# Fitting a minibinder to a bacterial amidohydrolase family protein

Target sequence: SISNDVIKDITAPYKELIGIASVDPQTKGIAQTFEEIYRATQTLGLKGINVEPTFGRPAVSFDDKDFLHVYDLCQSLKIPLFIMTGPTTPNLEHTNPAAIGRIAREFPNLKIVVCHGCYPYVNEMIGVAFRDENVFVVPDMYIFQAGSKLFVEAANGFFKDQLLFGTSYPFRPMKQTIEDFLNLGFKDEILDNLFYKNAKRVLNL

Starting binder sequence: KKKRELSIFLPAASVDGDATDEEIAAMAASGDPSVRKEFNVVMLLDIEDGDDEEDDEKIKFIEDILRRAV

A model of the two together, with the target as the first chain:
Amino acid sequence: SISNDVIKDITAPYKELIGIASVDPQTKGIAQTFEEIYRATQTLGLKGINVEPTFGRPAVSFDDKDFLHVYDLCQSLKIPLFIMTGPTTPNLEHTNPAAIGRIAREFPNLKIVVCHGCYPYVNEMIGVAFRDENVFVVPDMYIFQAGSKLFVEAANGFFKDQLLFGTSYPFRPMKQTIEDFLNLGFKDEILDNLFYKNAKRVLNL
Amino acid sequence: KKKRELSIFLPAASVDGDATDEEIAAMAASGDPSVRKEFNVVMLLDIEDGDDEEDDEKIKFIEDILRRAV
Repeated sequence: SISNDVIKDITAPYKELIGIASVDPQTKGIAQTFEEIYRATQTLGLKGINVEPTFGRPAVSFDDKDFLHVYDLCQSLKIPLFIMTGPTTPNLEHTNPAAIGRIAREFPNLKIVVCHGCYPYVNEMIGVAFRDENVFVVPDMYIFQAGSKLFVEAANGFFKDQLLFGTSYPFRPMKQTIEDFLNLGFKDEILDNLFYKNAKRVLNL
Repeated sequence: KKKRELSIFLPAASVDGDATDEEIAAMAASGDPSVRKEFNVVMLLDIEDGDDEEDDEKIKFIEDILRRAV
């Protein structure tokens, strides 16, 4: 992973850029992970904490016990949590959003951002977001894949406050992805939610 | 002019700044865990309807920064 100091150095000169820290309790243990969360958010000024349990060594469920400690701290500090998901996880069953739903209910004051939207479990991800207002979904590059039109259908209704735009740059170029996203069939009146307002709310801006 | 602010979540692999678009696409398609490095940045841009050239330059500038950082 890119170090949190590098993320800070890249983003600090540019008001347009907001950095998100990453931590991994599997590599340094929980005490050092907590120290890094405090350092990243208070000293470095990063605005969220990212984890990727399903890509770890070993790969574990989103709600593995070591990661629950991270979520608890993020909730206590009012820091949004970003969880990396997606179909390239070593064990595809791990990207089932059922565990996201369990985390959301155990930590109801924690904002949870689901990166890649637990693709391919699209309908299930929408169901979790329906039940849990603190779950936000960034399908990014996967919104263009088979089955993902359900995210668009849902966003034209209840999901308008829980879907966020993303590009997965450099895997997709930013400009083309903005243009393709605009052509997916979202209602005009929700575009500001998807591009901006939901993200500002998540990031406490 | 209609102003639209943009938030872009970038949980994507870092790549060699000299990598071609074809090489990047191959990395994305590979499923190889060693290429999934996270680049955790949210970008907030002011984008105005009908001013595509200025928006293009802002986007390209940020892309260049992100690619050189790795």

The target, a bacterial amidohydrolase family protein, presents a largely nonpolar site that includes strand residues L17 to I20, a loop from L164 to F171, and helical surfaces around I7, M174 and F195. The 70-residue binder meets it with two strands and two helices.

All structures and changes in binding described here are computed, and none has been checked by experiment. Each mutant is made from, and compared with, the best design so far, called the incumbent. Replacements are always in the binder.

## E63I+I65A

The mutant E63I+I65A underperforms the starting design in silico. In the original second helix, E63 hydrogen-bonds to target Y169 and the M174 backbone, while I65 rests against target Y14. The mutant cannot be placed reliably on the target, and neither replacement can be blamed alone.

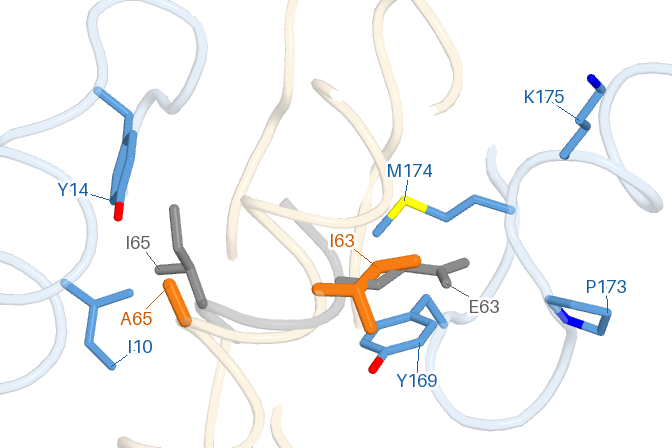
E63I+I65A near target Y14, Y169 and M174, with old side chains gray, new ones orange and target residues blue. The close-ups each come from a single predicted structure, whose polar contacts are dashed; some don't hold up in repeat predictions, and the text doesn't count them.

## E38W

E38W leaves predicted binding about the same and is not kept. On the second strand, a glutamate close to the like-charged target E52 becomes a tryptophan touching target F171. Binder R36 loses its hydrogen bond to the target F55 backbone, so gains and losses may cancel.

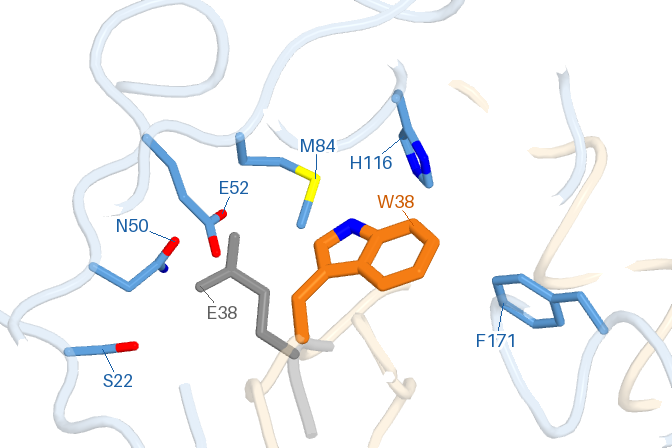
E38W with target E52, H116 and F171.

## S7F

S7F is predicted to boost binding and becomes the incumbent. This first-strand position keeps its backbone hydrogen bond with target F195, and the new ring reaches Y196, A199, K200, L203 and L205. Phenylalanine probably buries a mostly nonpolar surface that serine is too small to cover.

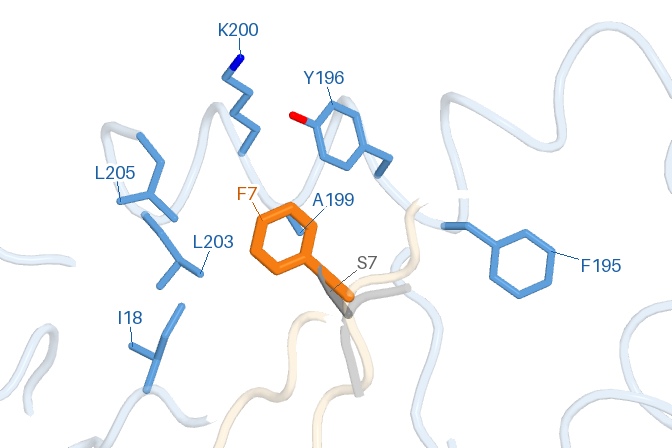
S7F among target F195, Y196, A199, K200, L203 and L205.

## L10V+N40V

Computed binding goes up with L10V+N40V, and both replacements carry forward. Position 10, on the first strand, touches target M174 as before. On the second strand, V40 keeps the backbone pairing with target I20 and trades a hydrogen bond to N50 for packing against N50 and F82. Valine suits strands and nonpolar neighbours, though this mutant does not separate the two contributions.

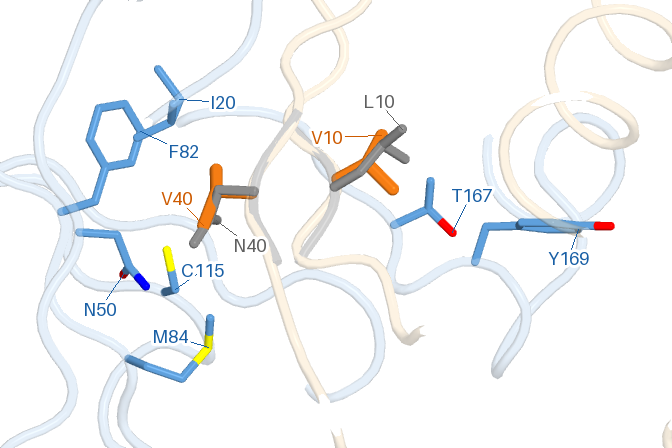
L10V+N40V with target I20, N50, F82 and Y169.

## V40N

The reversal V40N is expected to reduce affinity sharply, so valine stays. Asparagine still pairs with target I20 and finds I7 and S22, but leaves N50 and F82, while binder P11 loses target M84, C115 and H116. Since V10 is retained, position 40 matters in its own right here, probably through nonpolar packing.

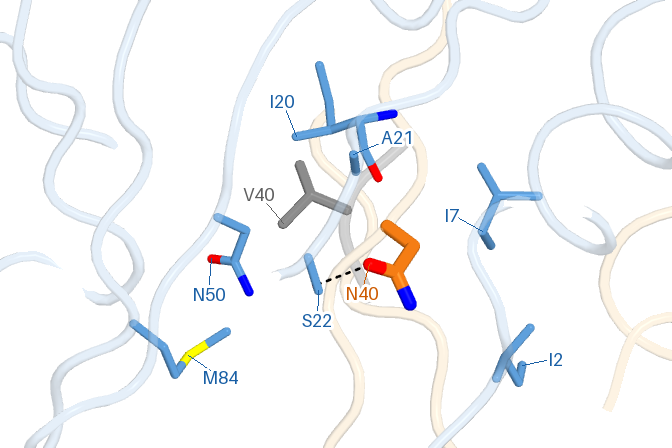
V40N with target I7, I20, S22 and N50.

## I24Y

I24Y underperforms the incumbent by a wide margin in silico. Either side chain on the first helix lies against target P170 and F171, so the local contacts do not explain the result. Elsewhere, binder F9 loses its backbone hydrogen bond with target F165, and binder F7 leaves target L203, suggesting that the larger ring disturbs the first strand's seating.

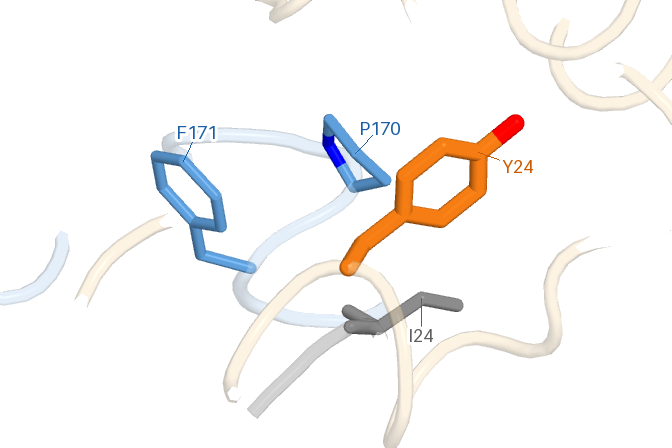
I24Y beside target P170 and F171.

## S30A

Computed binding goes down steeply with S30A, which is discarded. S30, in the first helix, only grazes target T88, and alanine has no consistent partner. Binder A13 loses its backbone hydrogen bond with target Y169, but why so small a replacement costs so much is unclear.

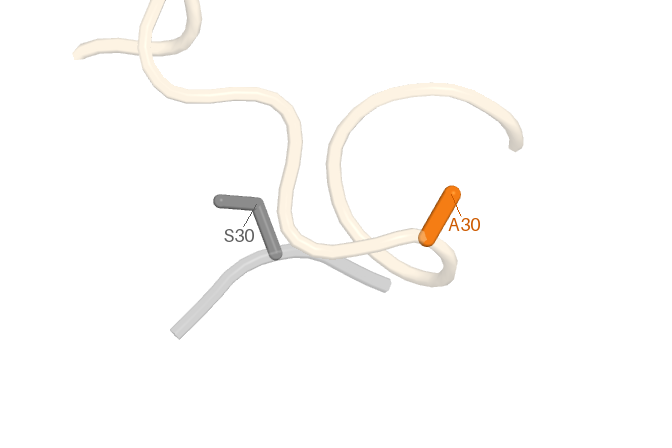
S30A, with the old binder laid onto the new pose and no target residue near enough to draw.

## E63L

E63L is predicted to diminish binding greatly. Leucine keeps the second helix against target Y169 and M174, and its backbone hydrogen-bonds to Y169. Its side chain, however, cannot accept the hydrogen bond that glutamate takes from the M174 backbone. That loss is a plausible cause, although binder R36 also loses target Y142 and F171.

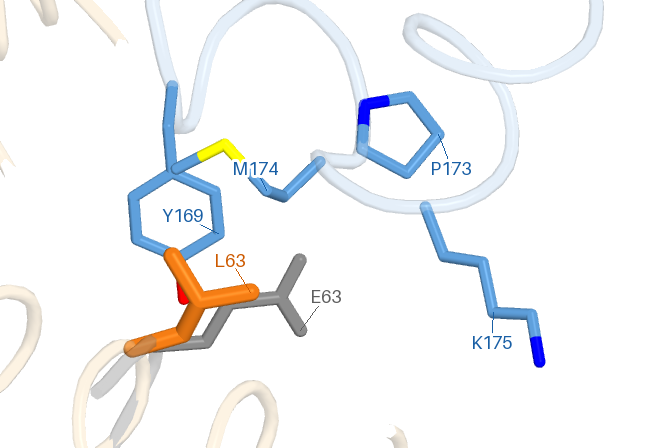
E63L with target Y169, P173, M174 and K175.

## E63V

E63V is expected to reduce affinity severely, and glutamate remains. Valine touches only target Y169, losing M174 altogether, and its branched shape is generally less suited to helices. Every nonpolar residue tried at position 63 accompanies a predicted loss, which supports a specific role for the glutamate's hydrogen bond.

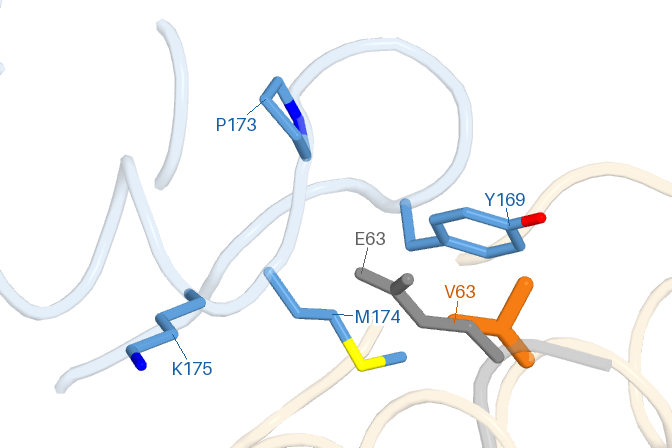
E63V beside target Y169 and M174.

## L6V+E38F+M43R+G50L

The mutant L6V+E38F+M43R+G50L outperforms the incumbent in silico and takes its place, in a shifted pose. On the first strand, V6 adds target F165 to the existing F195 contact. On the second, position 38 leaves target M84 and H116 for I2, I7 and I10, a nonpolar cluster well matched to phenylalanine.

R43 gives up methionine's contacts with target L17 and M174 and pairs with the E16 backbone, though it sits near the like-charged K200. In a loop where glycine has no regular partner, L50 meets target I178 and L182 and hydrogen-bonds through its backbone to K175. No single replacement can take the credit.

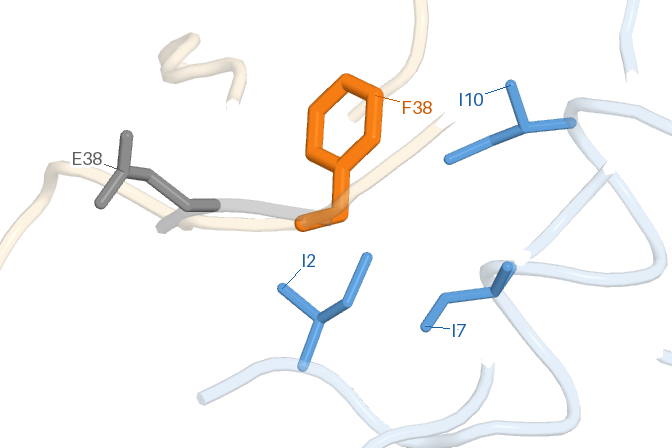
E38F with target I2, I7 and I10, the old binder laid onto the new pose.

## A25W

With A25W, computed binding goes down, so alanine is retained. It already touches target F171 from the first helix, and tryptophan finds no further partner. Nearby, binder D21 loses its packing against target Y169, so the added bulk may displace the helix.

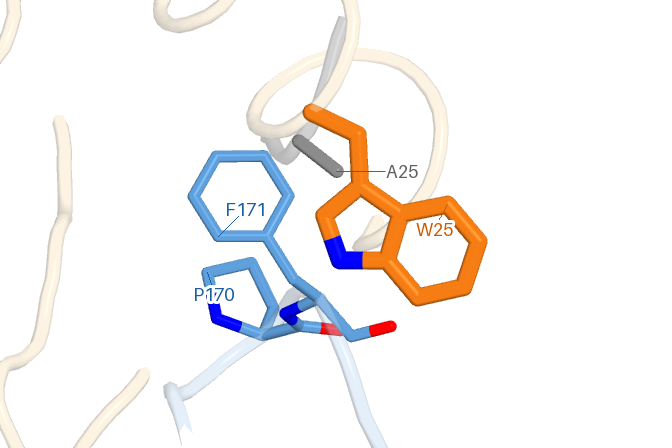
A25W beside target P170 and F171.

## D21W+I24F

D21W+I24F is predicted to diminish binding and is set aside. Both new first-helix rings lie against target Y169 and P170, but the hydrogen bond from binder D21 to Y169 disappears. Binder D51 also approaches the like-charged target E179. The lost bond, crowding or repulsion could each contribute.

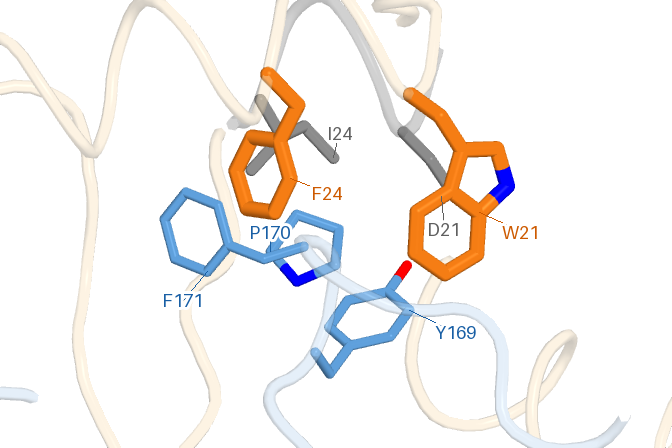
D21W+I24F with target Y169, P170 and F171.

## L50Q

L50Q is expected to enhance affinity and becomes the incumbent. The loop residue gives up target K175, I178 and L182 without finding a lasting partner, so its own contacts do not explain the gain. Small adjustments elsewhere may be responsible: binder R4, I8 and D49 pick up target L191, T167 and L182, respectively.

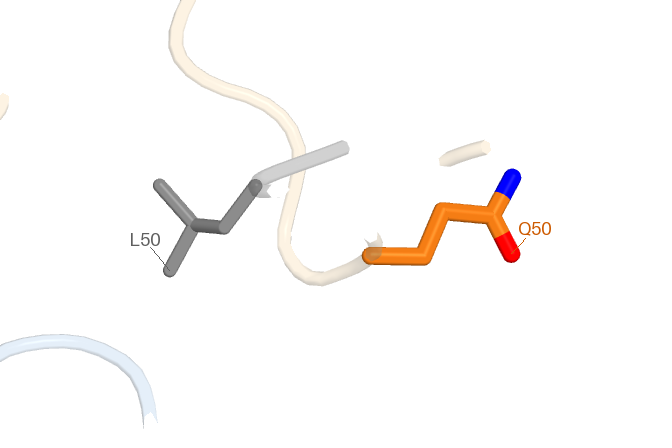
L50Q, with the old binder overlaid on the new pose and no target residue within drawing range.

## V41Y

V41Y underperforms heavily in silico and is dropped. Tyrosine preserves the second strand's backbone pairing with target I18, but leaves I20 and extends to F82 and A199. Binder F9 meanwhile loses target L164 and A199, which suggests that the two rings compete for the same space.

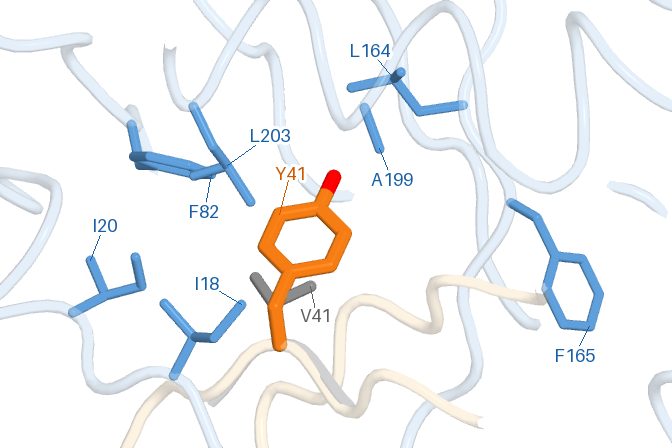
V41Y among target I18, I20, F82, A199 and L203.

## F38L

F38L is predicted to diminish binding sharply, so phenylalanine stays on the second strand. Leucine holds target I2 and I10 but misses I7, and binder P11 loses its backbone hydrogen bond with target Y169. Nonpolar character alone seems insufficient, and the broad ring may be needed to span the cluster.

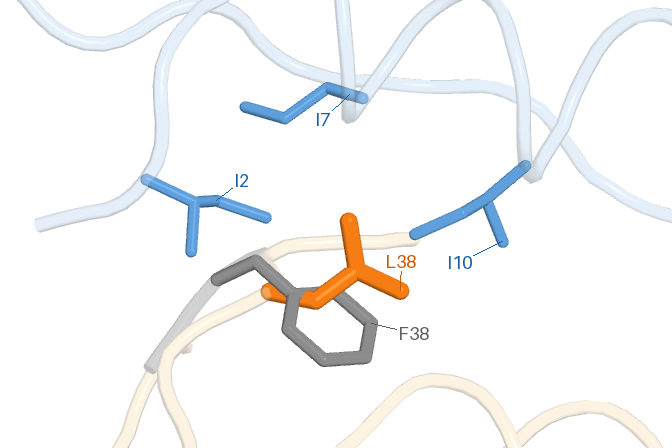
F38L with target I2, I7 and I10.

## The final design and what the target wants

The best design is the L50Q mutant, which far outperforms the start in silico. Relative to that start, it carries L6V+S7F+L10V+E38F+N40V+M43R+G50Q.

Final sequence: KKKREVFIFVPAASVDGDATDEEIAAMAASGDPSVRKFFVVVRLLDIEDQDDEEDDEKIKFIEDILRRAV

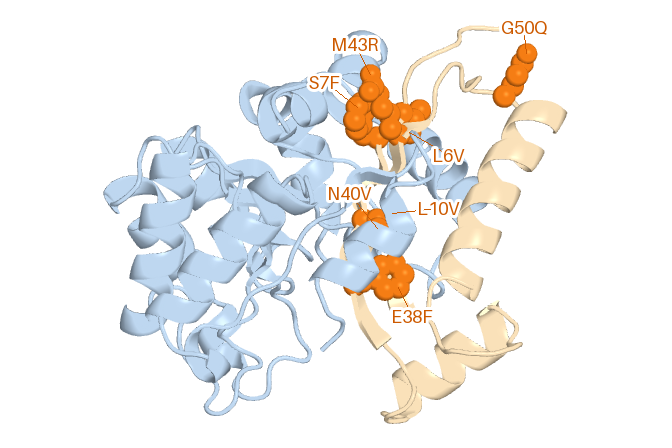
The final complex, with the target pale blue, the binder pale orange and side chains that differ from the start as orange spheres.

The predictions favor a binder whose strands pair with the target backbone while covering nonpolar patches. On the first strand, F7, F9, P11 and A13 form backbone hydrogen bonds across target F195, F165, T167 and Y169. On the second, F39, V41 and R43 pair with target I20, I18 and E16, a register shifted by one residue from the start.

Among binder side chains, the predictions favor phenylalanine at 7 for the patch around target A199, and at 38 for target I2, I7 and I10. Compact valine suits 41, and is preferred to asparagine at 40, at least before the pose shifts. Position 63 calls for glutamate, able to hydrogen-bond to the target M174 backbone, while loop position 50 fares better with glutamine than leucine.

The changes to avoid are nonpolar residues at 63, alanine at 30, leucine at 38, and aromatic bulk at 41 or on the first-helix face that meets target Y169 to F171. A larger side chain appears to help where it covers open nonpolar surface, and to hurt where the fit is already close.